Changing a minibinder against an HxlR-type helix-turn-helix protein

The binder covered a mostly helical surface of its target, an HTH hxlR-type domain-containing protein from Actinomycetes. Leucine and isoleucine side chains ran along this surface, with charged residues on either side. The binder had 63 residues in three helices, the first two of which faced the target. All structures and changes in binding described here came from a computer model's assessment of predicted interfaces, and none were measured.

Target sequence: MTATADDPRQTQDDACRTREVLDIIGDKWSLLVVRHLSQGPRRFTELKRTVDGISQRMLTVTLRALERDGILTRTVRNVMPPHVSYELTPMGTTLRAAVLPLLEWSITHLAHIDAARAEYDARVDTSPA

Starting binder: MDFDEQLRRVLRRARRLYRRGNPGLRRAVREIFEFLEAVIGDPDDLSEETREAFEELREAVAR

Predicted complex (target, then binder):
């Protein structure tokens, strides 16, 4: 199969970029879903109830994205009614530890950033017009 | 650094910032607390000291 713009493999070979990984870390819904799955496998309705404020549509989109990225797996049992559950992969369980240092940096520097912004804004506001 | 210890340190720093902060900083800490909730996982898996730090922050920001 030759590599061209229409090649499905070429389209799939658009590299997973660092930005796409960082988007997961910055997405509150993804992190909250991961949190609840860190406590064990969950069904859709359990996640919908425990992730405060998420719509059914947003939860569906979030779960599909996390599944596509290999952060969780979706299991369907052949029973009546069908039983569907979601569970973190081993890689998915490591995501919380990756986010914590960034939150620490934020908390450590937030007051300084706020002060620096105020100083800059005061200086810009006094610029000659 | 041990995840539990790092988390405990962050929770305690956040509470100090919240107590001493102006209204804008308090709002920012509340927003960061939402992400900290996402990070903690099961509170039963935390050390006693870290769970206490989490509860103290949660009570402070929730009233």
């Amino acid at each position: 199969m030759t590599a061209t713009a229409d090649d499905p493999r070429q389209t799939q070979d658009d590299a997973c970029r660092t930005r796409e990984v960082l988007d997961i870390i910055g997405d509150k819904w993804s992190l909250l879903v991961v949190r609840h799955l860190s406590q064990g496998p969950r069904r859709f309705t359990e996640l919908k109830r425990t992730v405060d404020g998420i719509s059914q549509r947003m939860l569906t989109v979030t779960l599909r994205a996390l599944e596509r990225d290999g952060i969780l797996t979706r299991t369907v049992r052949n029973v009546m009614p069908p039983h569907v559950s979601y569970e973190l992969t081993p890689m998915g369980t490591t995501l919380r530890a990756a986010v914590l240092p960034l939150l620490e940096w934020s908390i450590t520097h937030l007051a300084h950033i706020d002060a620096a912004r105020a100083e800059y804004d005061a200086r810009v506001d006094t610029s000659p017009a | 650094m041990d995840f539990d210890e790092q988390l405990r340190r962050v929770l305690r720093r956040a509470r100090r910032l919240y107590r001493r902060g102006n209204p804008g900083l308090r709002r920012a800490v509340r927003e960061i607390f939402e992400f900290l909730e996402a990070v903690i996982g099961d509170p039963d898996d935390l050390s006693e000291e870290t769970r206490e730090a989490f509860e103290e922050l949660r009570e402070a920001v929730a009233r």

Each step changed the best design so far and was compared with it. The changes were always in the binder.

Step 1. Ala28Arg and Gly41Trp together were predicted to boost binding. Ala28, in the second helix, had rested against target Leu110. Arginine kept that contact and added a salt bridge to Asp114, although it also came near the like-charged Arg117. Gly41, in the loop after that helix, had only grazed the target. Tryptophan lay against target Val34, Arg35, Ser38, Leu88, Thr93 and Arg96, with a backbone hydrogen bond to Gln39. Burying a large ring and pairing opposite charges could both have helped, but neither change was tested alone. Both were carried forward.

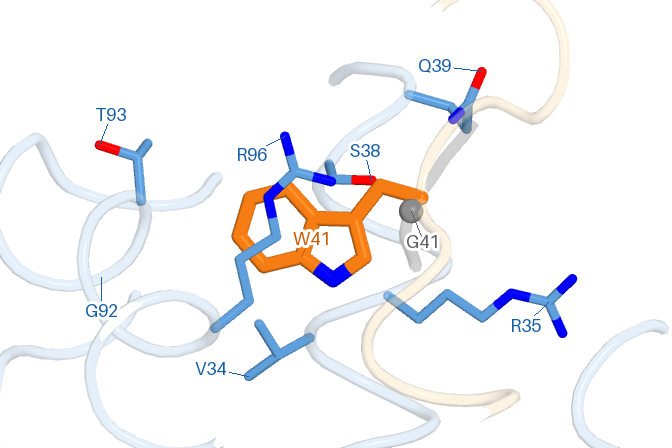
Gly41Trp with the old residue in gray, the new one in orange and target residues in blue, including Val34, Arg35, Ser38, Gln39, Thr93 and Arg96. Throughout, dashed lines are the polar contacts of just the one model drawn; the description keeps to bonds found in a majority of the models.

Step 2. With Ala14Met and Val39Met, the binder was far less likely to bind, by the model. Ala14, in the first helix, had touched target Ile107. Val39, at the end of the second, had contacted Arg96 and Val99. The variant could not be placed reliably on the target, so there were no new contacts to interpret. One of the longer side chains may have failed to fit, but the pair did not reveal which. Both were dropped.

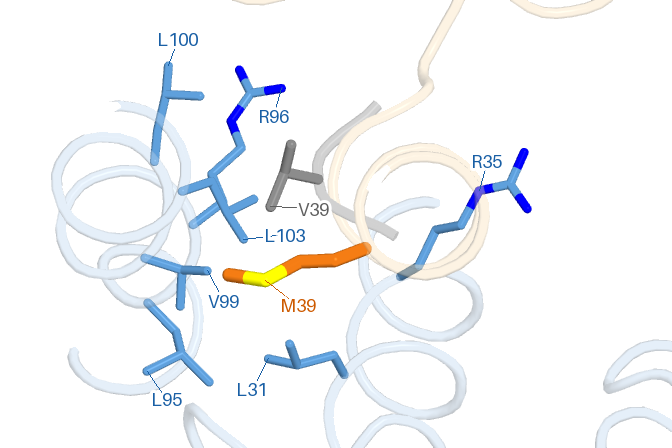
Val39Met, with the variant superimposed on the earlier design's pose, near target Leu31, Arg96, Val99, Leu100 and Leu103.

Step 3. Ile32Met plus Glu34His, both in the second helix, gave what was expected to be a weaker binder. Ile32 had sat against target Ser106, Ile107 and Leu110, whereas methionine touched Leu103 and Ile107. Glu34 had formed a salt bridge with target Lys28, and histidine, which is mostly uncharged, found no lasting partner. The altered packing, the lost charge pair or both could have been responsible. Neither change was kept.

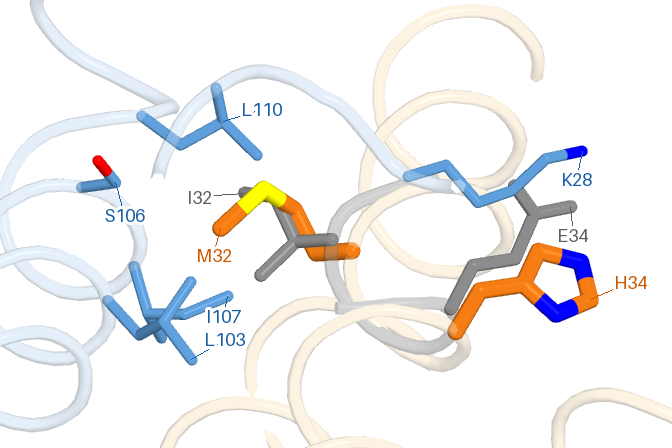
Ile32Met and Glu34His with target Lys28, Leu103, Ser106, Ile107 and Leu110.

Step 4. Gln6Arg, in the first helix, was predicted to destabilize the complex severely. Glutamine had leaned on target Leu100 and hydrogen-bonded to Glu104. Arginine retained the Leu100 contact and made a salt bridge with Glu104, so the local contacts did not explain the result. Elsewhere, some contacts formed while others disappeared, including the salt bridge from binder Glu34 to target Lys28. The longer side chain may have shifted how the binder sat. Gln6 stayed.

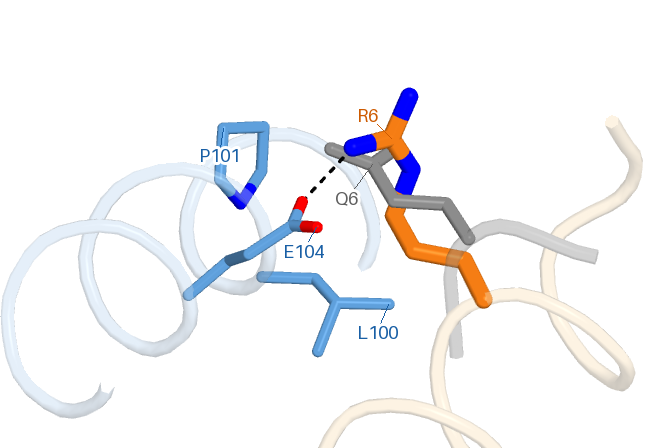
Gln6Arg beside target Leu100, Pro101 and Glu104.

Step 5. Leu17Gln sharply diminished predicted binding. This first-helix leucine had nestled against target Ile107 and Leu110. Glutamine traded that packing for a hydrogen bond to the backbone of Ile107, and binder Ala38 lost touch with target Leu32. A polar amide was probably a poor substitute for a hydrocarbon on this greasy patch, so leucine was retained.

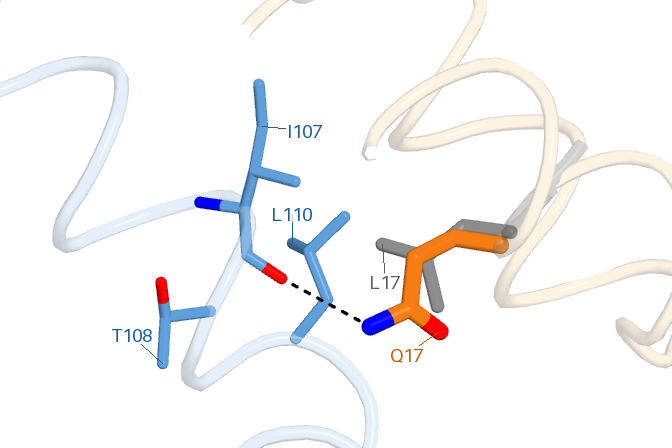
Leu17Gln with target Ile107, Thr108 and Leu110.

Step 6. Combining Val10Thr and Leu25Met was predicted to stabilize the complex. In the first helix, threonine touched target Glu104 and Ile107 just as the similarly shaped valine had. In the second, Leu25 had contacted only Leu110, while methionine also reached Ala111 and Asp114. That wider coverage was a plausible source of the gain, though the hydroxyl of threonine may also have suited a partly polar spot. The pair became part of the best design so far.

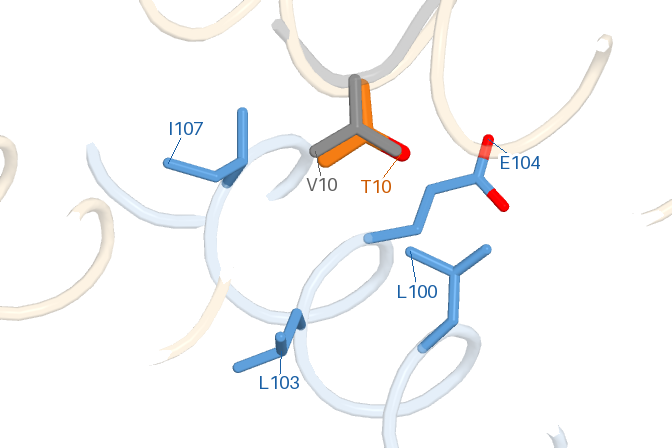
Val10Thr among target Leu100, Leu103, Glu104 and Ile107.

Step 7. Gln6Glu was expected to make a much weaker binder. Gln6 had contacted target Leu100, Pro101 and Glu104, hydrogen-bonding to the last. Glutamate lost these interactions and put a negative charge next to Glu104. Since the two side chains are nearly identical in size, repulsion and the missing hydrogen-bond donor were the likely causes. The change was discarded, both charges having now fared poorly here.

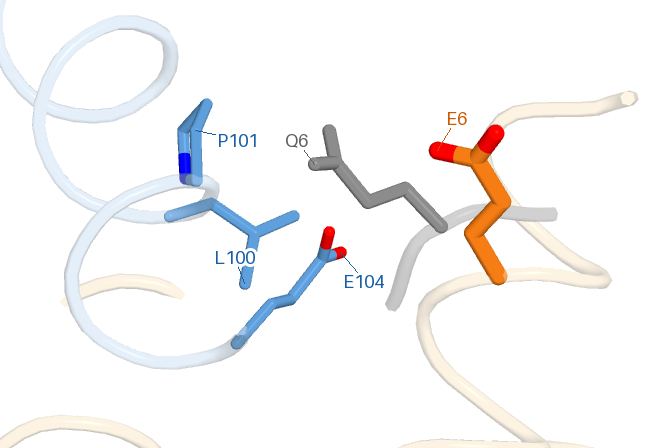
Gln6Glu near target Leu100, Pro101 and Glu104.

Step 8. The model judged a variant carrying Ala14Leu and Glu34Met much less likely to bind. It yielded no dependable pose in which to follow the former contacts, Ala14 against target Ile107 and Glu34 paired with Lys28. As in step 2, a larger residue at position 14 came with an uncertain placement, suggesting little room there. Both cases included a second change, however, and this one removed a salt bridge. The pair was set aside.

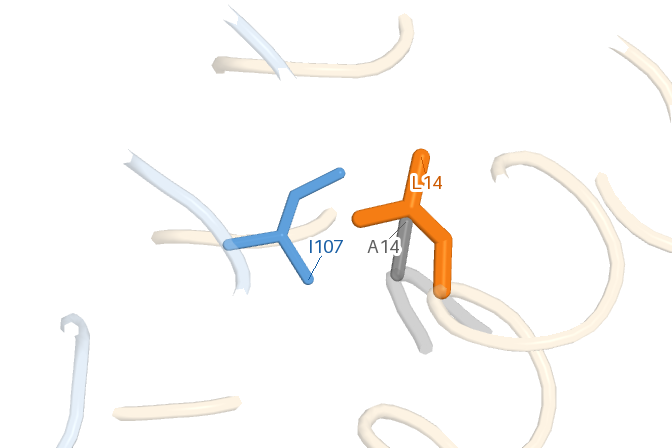
Ala14Leu and target Ile107.

Step 9. Val39Leu on its own was predicted to boost binding. Leucine preserved the backbone hydrogen bond to target Arg96 and the packing against Arg96 and Val99, and extended to Leu100 and Leu103. Binder Ala38 regained its contact with target Leu32, while Glu37 lost a backbone hydrogen bond to Arg35. Leucine probably filled this hydrophobic hollow better than valine, and it was carried forward. Evidently the site had some spare room, which pointed further toward position 14 in step 2, without clearing methionine at 39.

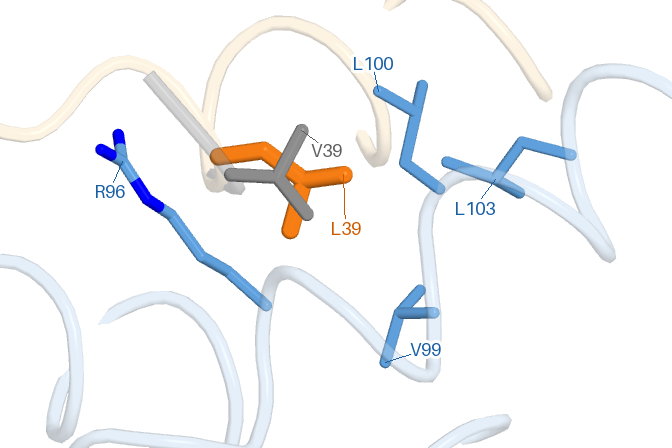
Val39Leu with target Arg96, Val99, Leu100 and Leu103.

Step 10. Ile40Val left predicted binding about the same. This loop residue hydrogen-bonded to target Arg35 through the backbone both before and after, an interaction that did not seem to need the extra carbon. Isoleucine remained.

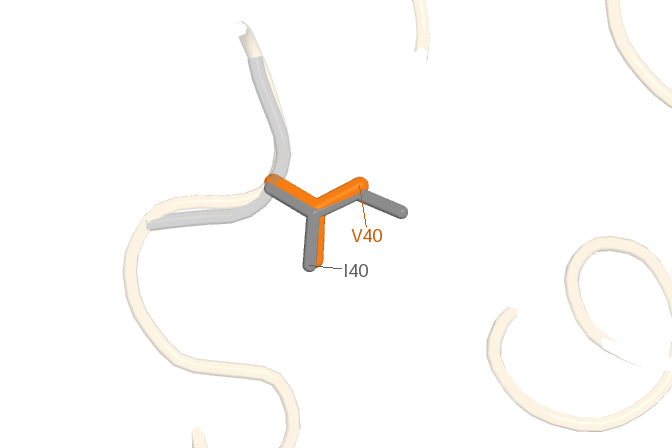
Ile40Val, with no target residue close enough to be drawn.

Step 11. A large destabilization of the complex was predicted for Ile32Phe. Isoleucine had fitted against target Ile107 and Leu110. Phenylalanine touched these as well as Leu103 and Ser106, but binder Thr10 lost its contact with Ile107. The rigid ring may have crowded the space between the helices, despite touching more of the target. With step 3, this suggested that the branched shape of isoleucine suited the site, and it stayed.

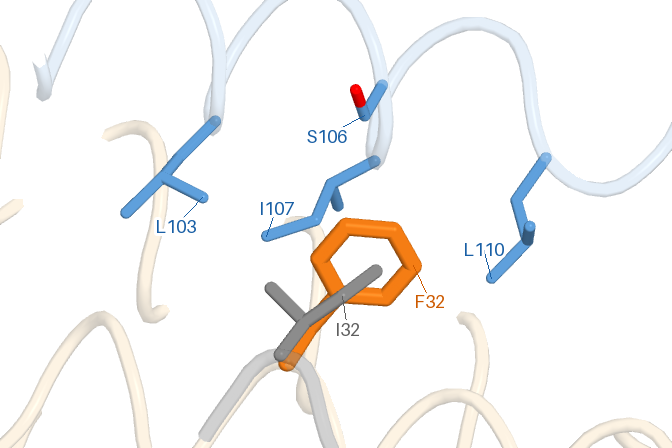
Ile32Phe against target Leu103, Ser106, Ile107 and Leu110.

Step 12. Gln6Thr was about as likely to bind as the best design so far, by the model. Threonine still touched target Leu100 and Glu104 but made no hydrogen bond to Glu104. That bond therefore looked dispensable, which favored repulsion as the explanation for step 7. The change was not adopted.

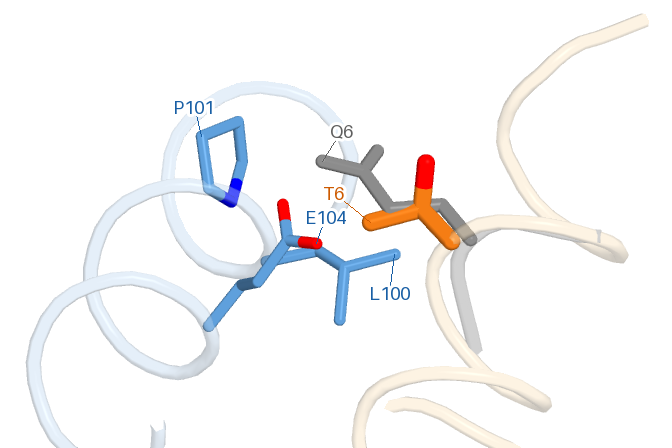
Gln6Thr alongside target Leu100, Pro101 and Glu104.

Step 13. Glu37Asp with Ile40Val was predicted neither to boost nor to diminish binding appreciably. Glu37, in the second helix, had only brushed target Arg35, and aspartate formed a salt bridge with it. Meanwhile, position 40 lost its backbone hydrogen bond to the same arginine. One interaction may simply have replaced the other. Neither change was kept.

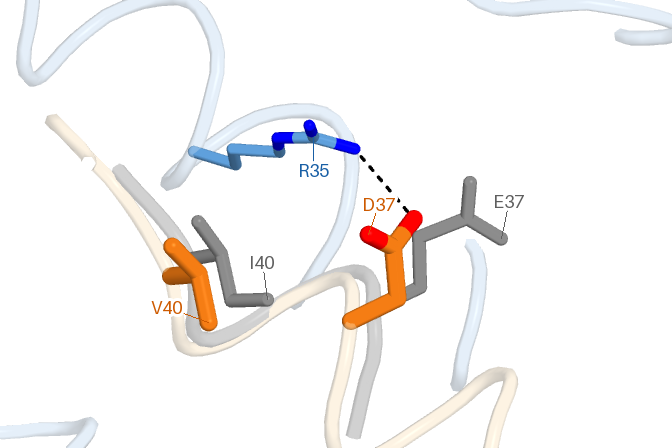
Ile40Val and Glu37Asp with target Arg35.

Step 14. Pairing Gln6Thr and Glu37Asp was expected to give a binder of similar strength. Thr6 again kept the packing without the hydrogen bond. Asp37 engaged target Arg35 through a salt bridge and a backbone hydrogen bond, while the unchanged Ile40 lost its bond to that residue. This supported the idea that Arg35 was swapping partners. The best design so far stood.

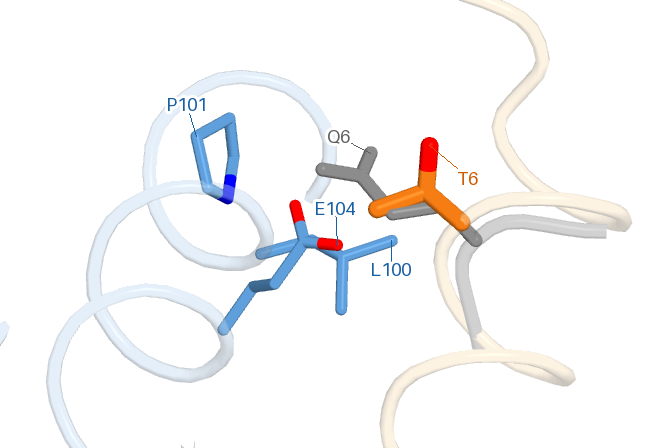
Gln6Thr, one of this step's two changes, near target Leu100, Pro101 and Glu104.

Step 15. Arg16Glu and Ala60Leu made little difference to the predicted stability of the complex. Neither position, in the first and third helices respectively, contacted the target consistently before or after. That probably explained why even a charge reversal was tolerated. Both were left out.

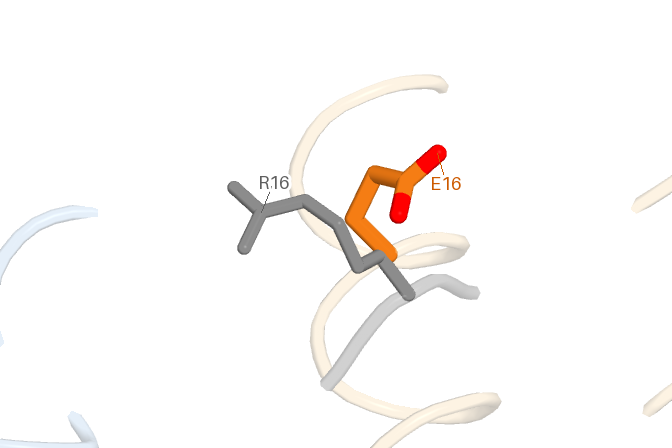
Arg16Glu, with no target residue near enough to show.

Step 16. After Gln6Thr and Tyr18Trp, predicted binding was essentially unchanged. Thr6 touched only target Leu100, giving up glutamine's interactions with Glu104. Position 18, in the first helix, had no lasting target contact with either ring, so the extra aromatic surface apparently went unused. Neither was adopted.

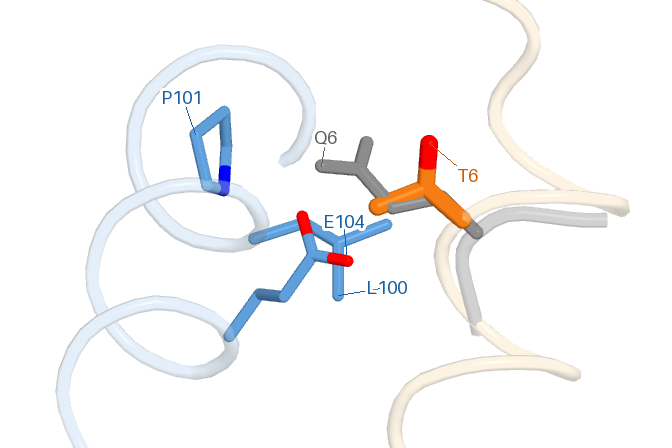
Gln6Thr from this step's pair, shown with target Leu100, Pro101 and Glu104.

The best design overall came from step 9 and carried Val10Thr, Leu25Met, Ala28Arg, Val39Leu and Gly41Trp. It was expected to be a far stronger binder than the starting design, and its interface was predicted with confidence.

Final binder: MDFDEQLRRTLRRARRLYRRGNPGMRRRVREIFEFLEALIWDPDDLSEETREAFEELREAVAR

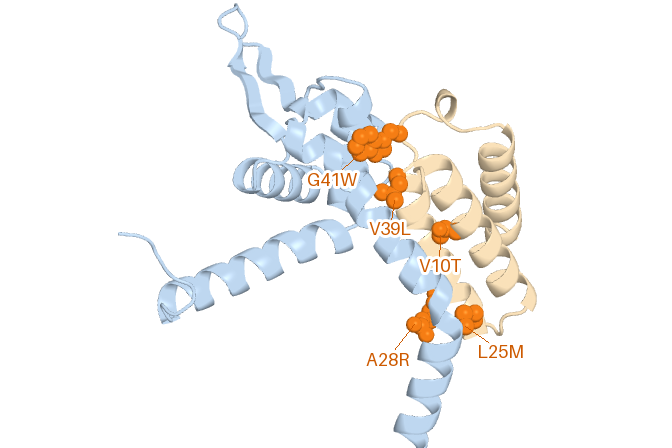
The whole final complex, with the target in pale blue, the binder in pale orange and the side chains that differ from the start as orange spheres.

For this target, the predictions favored well-fitted hydrophobic side chains along the strip from Val99 to Leu110. On the binder, that meant leucine at 17 and 39 and isoleucine at 32, supported by Phe3, Leu7, Phe35 and Leu36, which were never varied. Tryptophan at 41 and methionine at 25 extended the coverage at opposite ends, although each was tested only in a pair.

Around that core, the favored design placed Arg28 by target Asp114, Glu34 by Lys28, and Arg9 and Arg13 by Glu104. Binder position 6 did best with a neutral polar residue, and position 14 looked safest as alanine. The predictions argued against arginine or glutamate at 6, a polar side chain at 17, an aromatic ring at 32 and, less certainly, extra bulk at 14 or losing the acid at 34. An added salt bridge or extra contacts did not by themselves ensure better predicted binding.